Substitutions in a nanobody against an acyl carrier protein

The target was an acyl carrier protein from Rhodobacterales, and the binder was a 125-residue nanobody. All structures and effects on binding described here were computed predictions, not measurements.

Target sequence: MPNDLIHHALTSEIAARRPDIDAAALRDPAATLNDLGIDSLMVVDLIMEFAERYGADLETVLDGVEPPQSLADFTALLSTFQQKAA

Starting nanobody: QVQLVESGGGSVQAGGSLRLSCAASGNTSIIGNMGWFRQGPGKEREGVASISWDSGSTYYTDSVKGRFTISQDNAKNTIYLQMNSLKPEDTAMYFCAGRNLPFRRLRPFSFFLYWGRGTQVTVSS

The two are predicted to dock like this:
Amino acid sequence: MPNDLIHHALTSEIAARRPDIDAAALRDPAATLNDLGIDSLMVVDLIMEFAERYGADLETVLDGVEPPQSLADFTALLSTFQQKAA
Amino acid sequence: QVQLVESGGGSVQAGGSLRLSCAASGNTSIIGNMGWFRQGPGKEREGVASISWDSGSTYYTDSVKGRFTISQDNAKNTIYLQMNSLKPEDTAMYFCAGRNLPFRRLRPFSFFLYWGRGTQVTVSS
């Protein structure tokens, strides 16, 4: 499933930046970014990383979008980066 | 981290004026835009005014144009909202918000990530 691959890529990048976060907590798509201790700077950094990775234009992919609150929200957002870049 | 602290809220009669302030502290170099949002009773939060941190360019929602003015004092990392000719429908919790530099060209009220706790403005008729 494409969302499974994007979820894995997202949680791998989180783990690389925050090896202190419990790997089991990262497997829960309902986990909130606040509860995981993922701050706004990391959210911005991850968005920039995946926009570059997928060749997405920020003004296009973030138009009308709310900031993600959970890993599931974040994965869904990043899946649009890949779709819209194609 | 960025902290945003609002002040200047209160009660005023219709036709009156209030000035809100929002002081930004912490890693303020990451901010590209600042703005004011409000949430009235039983309503969704809405954008009111925004300002580009580096250029000073401003945007206003239609219902406040000509009555409200957003401004900045970059030396104090502070923005202001001058609210004139206040109406009862302006009653709301007013929030200061910040948006990161890479997102500075998004639509005026989209994707703000830093939020103050809000200051109440009440306009009685």

Residues are numbered sequentially along each chain, not by an antibody convention. The starting design sat on the target mainly through its CDR3 loop. Binder F103 lay against target V44, I47, L58 and L62, while binder F111 covered target I47, L62, V65, E66 and P67. Around them, binder N100 met target V44, binder P102 met target M48, and binder L106 rested on target E59 and L62.

Binder R105 also leaned on target E59, and binder R107 formed a salt bridge with target D63. Binder L113 and Y114 both touched target S40, with the leucine also reaching target P67. From CDR1, binder I30 contacted target L41. Each round applied substitutions to the best design so far, called the parent sequence, and was compared with it.

1. L113->N/Y114->F, at the end of CDR3, ranked lower than the starting design. The leucine had lain against target S40 and P67, and the tyrosine against S40. Asparagine put a polar amide in place of a greasy side chain, while phenylalanine removed a hydroxyl. The variant could not be placed reliably on the target, so its contacts were unknown, and neither substitution could be singled out.

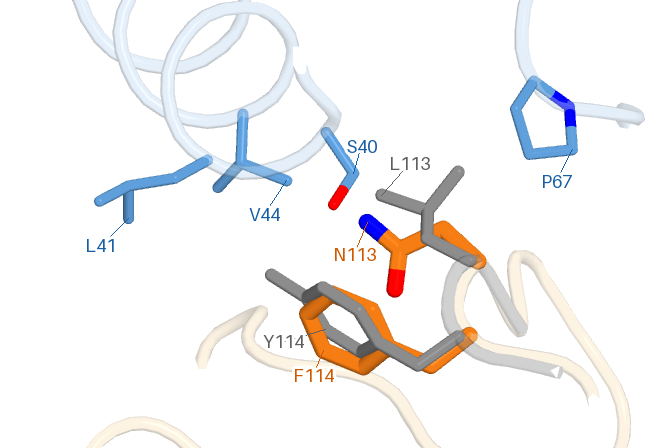
L113->N/Y114->F near target S40, L41, V44 and P67, with old side chains in gray, new ones in orange and target residues in blue. The close-ups each come from a single predicted structure, whose polar contacts are dashed; some don't hold up in repeat predictions, and the text doesn't count them.

2. P102->N/F111->N ranked far lower. The proline had touched target M48, and the phenylalanine had covered the largely nonpolar patch around target I47, L62 and V65. No dependable binding arrangement emerged. Amides are costly to bury without hydrogen-bond partners, and losing a proline can loosen a loop, so either change may have contributed.

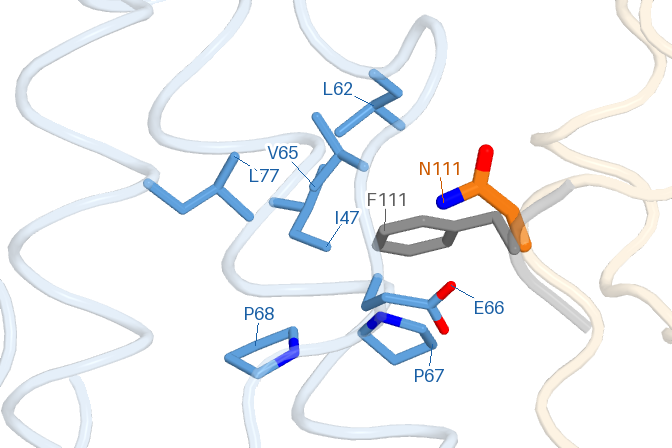
F111->N, with the variant laid onto the parent's pose, among target I47, L62, V65, E66, P67, P68 and L77.

3. With R105->K/R107->D, the design ranked lower. These CDR3 arginines had faced the acidic target residues E59 and D63. Lysine kept the positive charge at 105, but aspartate reversed it at 107. Trading a salt bridge for repulsion was a plausible cause, although the substitutions came together and the variant's placement was uncertain.

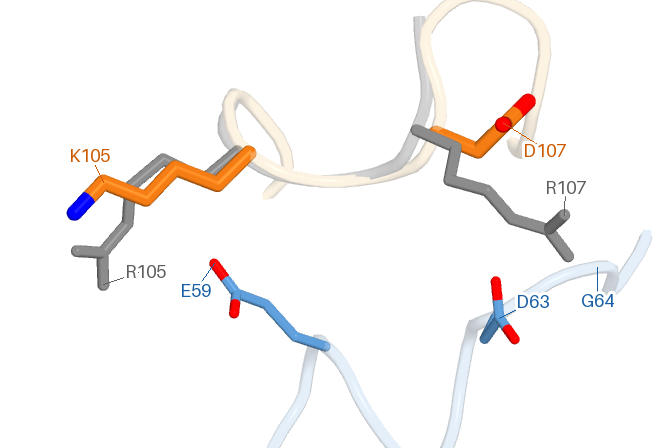
R105->K/R107->D beside target E59, D63 and G64.

4. The pair F103->I/F111->W ranked far lower than the parent sequence. Both phenylalanines had rested on target I47 and L62, in the middle of the hydrophobic surface. Isoleucine branches close to the backbone and tryptophan has a bulkier ring system, so either might have fitted poorly despite being hydrophobic. There was no trustworthy pose to distinguish these possibilities.

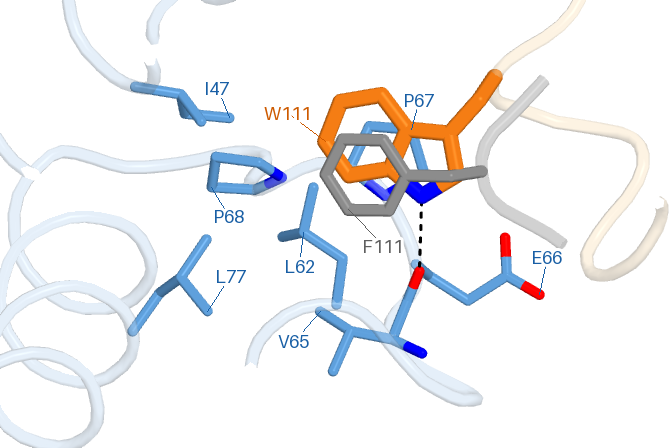
F111->W among target I47, L62, V65, E66, P67, P68 and L77.

5. F111->M, made alone, ranked lower. Methionine still reached target L62, V65 and P67, but lost the ring's contacts with target I47 and E66. Here the cost could be assigned to position 111. A slim, flexible chain apparently covered this patch less well than a broad, flat ring.

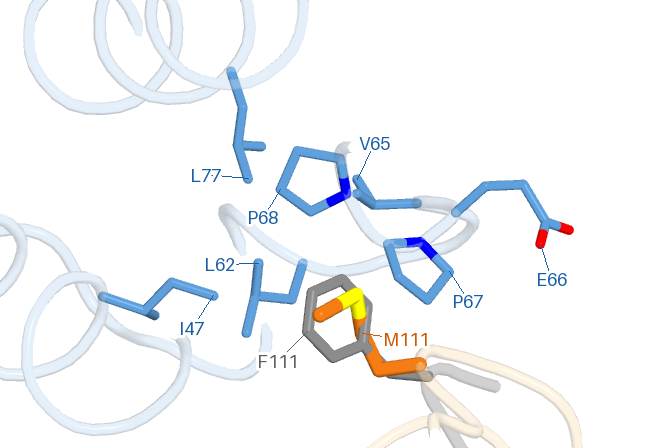
F111->M with target I47, L62, V65, E66, P67, P68 and L77.

6. P102->M/F111->L ranked far lower. The proline beside target M48 and the ring spanning target I47 to P67 both gave way to more flexible nonpolar residues, and the binder found no well-defined position. As in round 4, staying hydrophobic was not enough, which suggested that side-chain shape or loop stiffness also mattered.

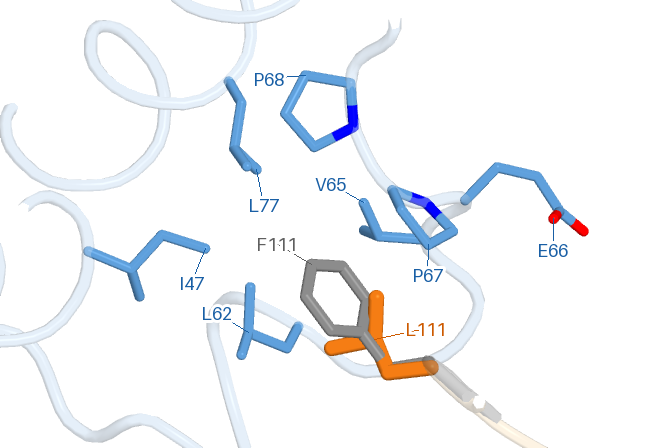
F111->L, superimposed on the parent's pose, with target I47, L62, V65, E66, P67, P68 and L77.

7. Combining L106->F/L113->I gave a design that ranked far lower. Binder L106 had fitted against target E59 and L62, and binder L113 against target S40 and P67. A ring at 106 may have crowded the target helix, or the shifted branch at 113 may have disturbed packing. The predicted complex was too uncertain to support either account.

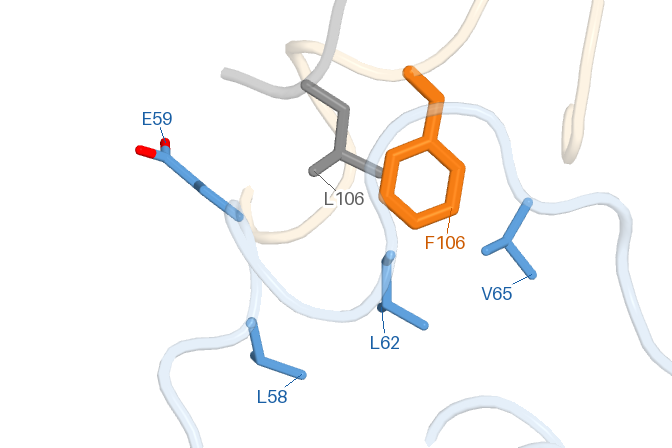
L106->F next to target L58, E59, L62 and V65.

8. F103->L ranked higher and became the parent sequence. The smaller side chain kept target V44 but gave up target I47, L58 and L62, while neighbouring binder P102 gained a contact with V44. The contacts alone did not explain the improvement. Leucine may have let CDR3 settle more comfortably against the helical surface while keeping the position nonpolar.

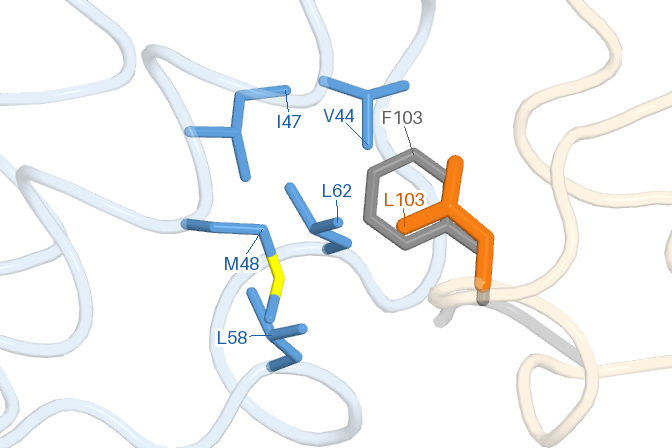
F103->L among target V44, I47, M48, L58 and L62.

9. Y114->D ranked lower than the new parent sequence. Tyrosine had only grazed target S40, whereas aspartate formed a hydrogen bond to it. Contacts also shifted along CDR3: binder L101 gained target V44 and binder L103 gained target L58 and E59, but binder N100 and P102 lost V44, and the proline also left target M48. That rearrangement may have cost more than the hydrogen bond supplied.

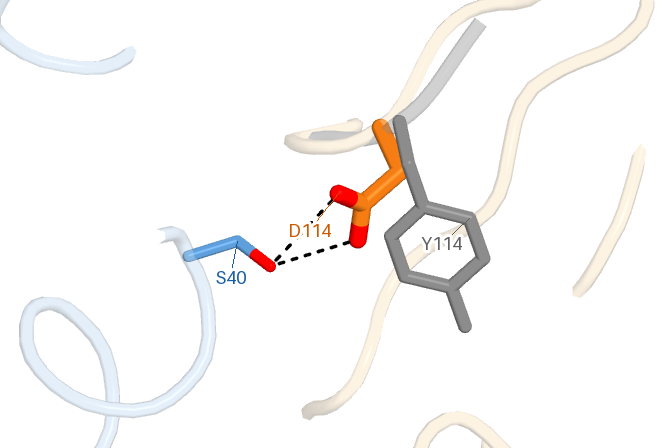
Y114->D beside target S40.

10. L106->M/F111->I ranked far lower, and the binder adopted a different pose. Methionine touched target L62 and V65, where leucine had touched E59 and L62. Isoleucine retained only target P67 from the broad patch under the phenylalanine. Losing the ring may have unseated the loop, though its share could not be separated from that of the methionine.

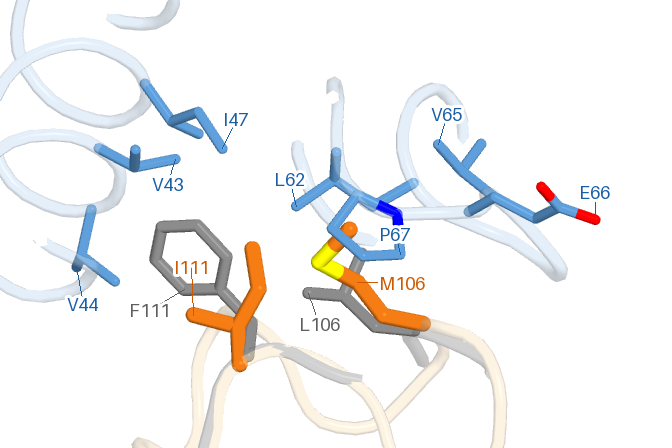
L106->M/F111->I, with the old binder laid onto the new pose, near target V43, V44, I47, L62, V65, E66 and P67.

11. R107->K left the ranking about the same, and the parent sequence kept its arginine. Lysine lay against target D63 and formed a salt bridge with it, just as arginine had. This suggested that a positive charge on a long side chain mattered more here than the particular group carrying it.

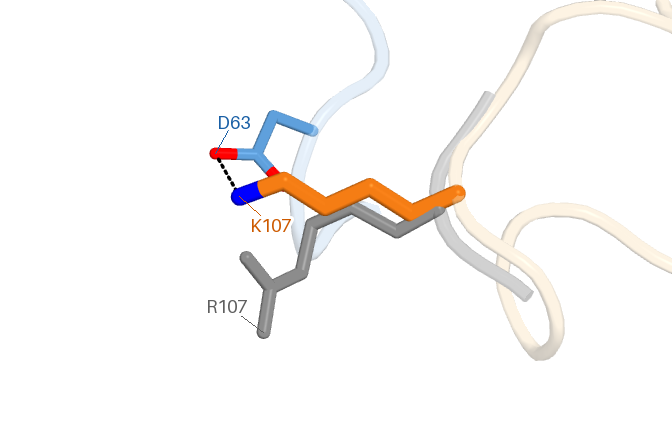
R107->K beside target D63.

12. N100->A/L106->F ranked far lower. Alanine shortened the side chain that had met target V44, and phenylalanine enlarged the one beside target E59 and L62. The new contacts could not be established with confidence. Both designs carrying F106 had now fared badly, hinting at limited room there, but each included another substitution.

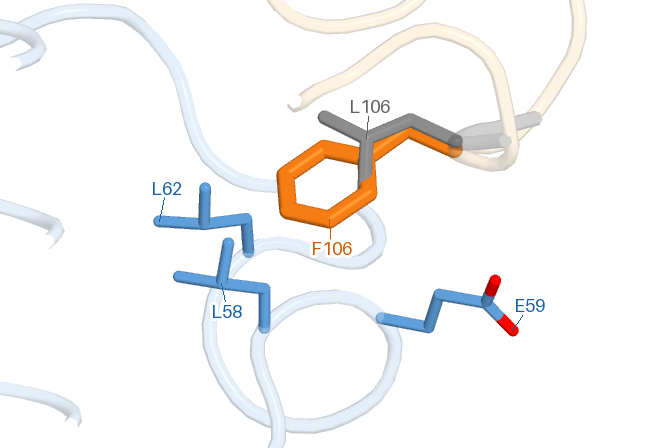
L106->F, overlaid on the parent's pose, with target L58, E59 and L62.

13. On its own, N100->H ranked lower. Near the start of CDR3, the asparagine had touched only target V44, while the larger histidine also reached target S40 and L41. The wider contact did not account for the result. One possibility was that the polar ring became partly buried without a hydrogen bond to compensate.

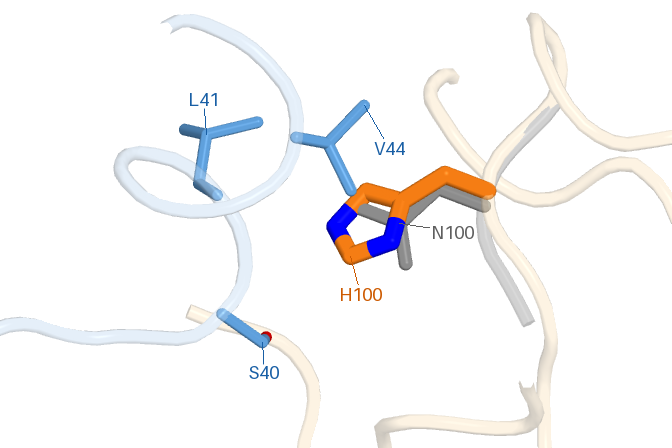
N100->H near target S40, L41 and V44.

14. D54->S/N100->D ranked about level with the parent sequence and was not carried forward. Position 54, in CDR2, had no lasting contact with the target in either form. Aspartate at 100 rested on target V44 as the similarly shaped asparagine had. Binder Q1 gained a hydrogen bond to target D39, with no evident net benefit.

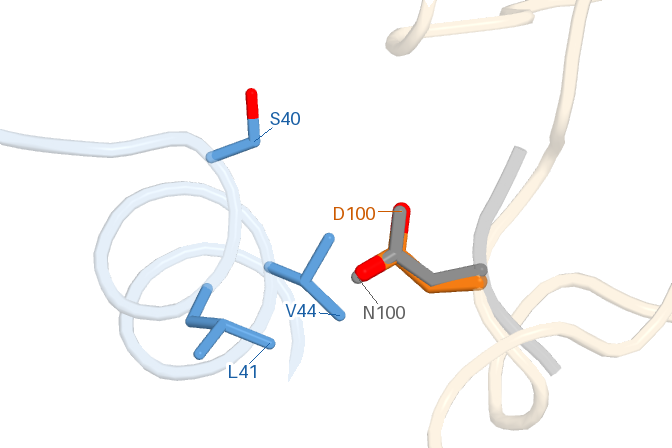
N100->D near target S40, L41 and V44.

15. Together, N100->H/Y114->D ranked higher, and both entered the parent sequence. Histidine again extended the contact from target V44 to S40 and L41, but now also hydrogen-bonded to S40. Aspartate replaced the tyrosine's glancing touch with its own hydrogen bond to that serine, and binder L113 gained target V43. Each substitution had ranked lower alone on the same parent, in rounds 9 and 13, so the benefit depended on the pairing. The two side chains may have held each other in a favorable arrangement around the serine.

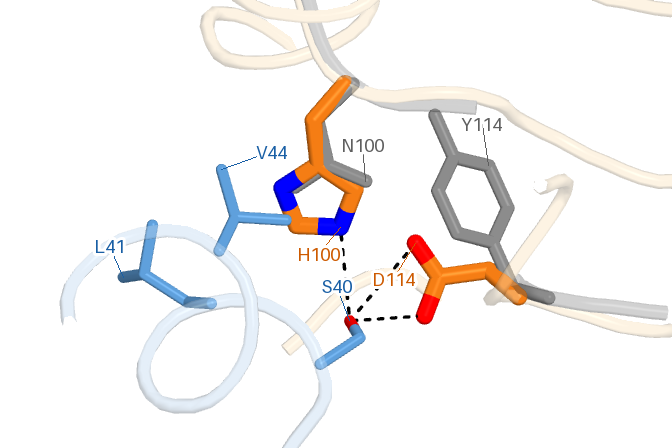
N100->H/Y114->D with target S40, L41 and V44.

16. L113->Q/D114->Y ranked far lower. Glutamine touched target S40 and hydrogen-bonded to its backbone, but lost the leucine's contacts with target V43 and P67. The restored tyrosine merely brushed S40, while binder H100 gained a hydrogen bond to the backbone of target L41. Rounds 13 and 15 had already shown that H100 fared worse with Y114 than with D114, and losing nonpolar packing at 113 probably added to the cost.

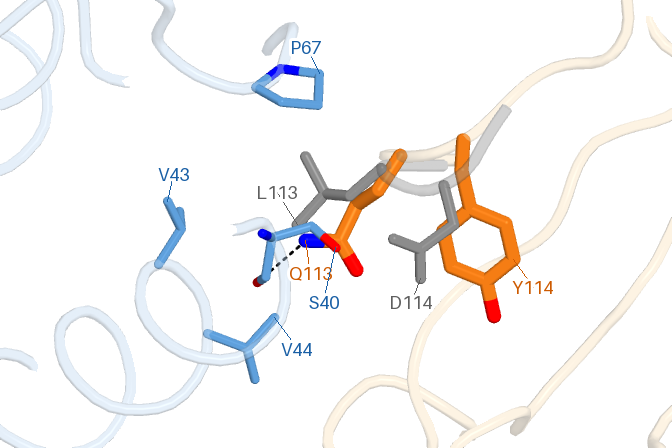
L113->Q/D114->Y near target S40, V43, V44 and P67.

17. R105->K/F112->Y made little difference to the ranking, so the parent sequence stayed as it was. Lysine lay against target E59 as arginine had, keeping a positive charge near the acid. At 112, either ring only skimmed target P67, which may explain why an added hydroxyl was tolerated. Binder Q1 lost a contact with target D39.

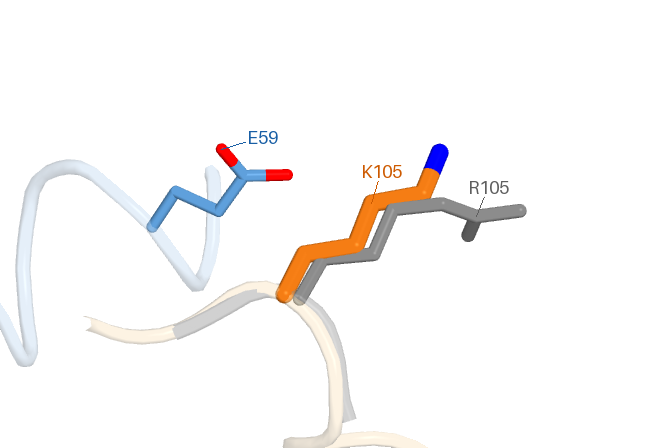
R105->K beside target E59.

18. N27->F/I30->D, in CDR1, ranked higher and was kept. Both positions drew back from target L41: the faint contact at 27 was no longer sustained, and the packing at 30 dwindled to a light touch. Meanwhile, binder F111 gained a contact with target L77. The local contacts did not explain the gain, which may have come indirectly from better seating of CDR3, and neither substitution could be credited alone.

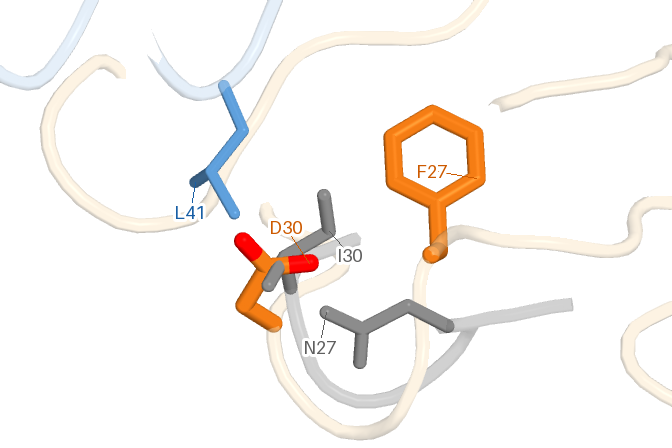
N27->F/I30->D near target L41.

The best design overall came from round 18 and carried N27->F/I30->D/N100->H/F103->L/Y114->D. It ranked far higher than the starting design, and its interface was predicted with confidence.

Final nanobody: QVQLVESGGGSVQAGGSLRLSCAASGFTSDIGNMGWFRQGPGKEREGVASISWDSGSTYYTDSVKGRFTISQDNAKNTIYLQMNSLKPEDTAMYFCAGRHLPLRRLRPFSFFLDWGRGTQVTVSS

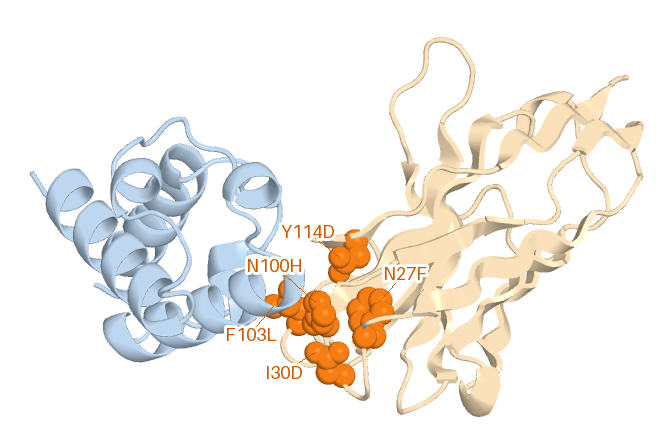
The whole final complex, with the target in pale blue, the binder in pale orange and the side chains that differ from the start as orange spheres.

For this target, the predictions favored a CDR3 with a closely fitted hydrophobic centre and polar partners at its edges. Binder position 111 did best as phenylalanine, spread over target I47, L62, V65, E66, P67 and L77. Around it, the favored binder had leucine at 103 against target V44, leucine at 106 against target E59 and L62, leucine at 113 against target S40, V43 and P67, and proline at 102 against target V44 and M48. The evidence for 102, 106 and 113 was less direct, because they were changed only in pairs.

At one edge, the predictions favored binder H100 and D114 together, both hydrogen-bonded to target S40. At the other, they favored positive side chains at binder 105 and 107, facing target E59 and D63, with lysine serving about as well as arginine. In CDR1, the pair F27 and D30 was preferred despite making little contact.

The changes to avoid, as modelled, were replacing binder F111 and introducing H100 or D114 without the other. Pairs that put an acid at 107, a ring at 106 or a polar residue at 113 also ranked lower. Extra contacts or hydrogen bonds did not by themselves improve predicted binding, which seemed to depend on how the whole loop fitted.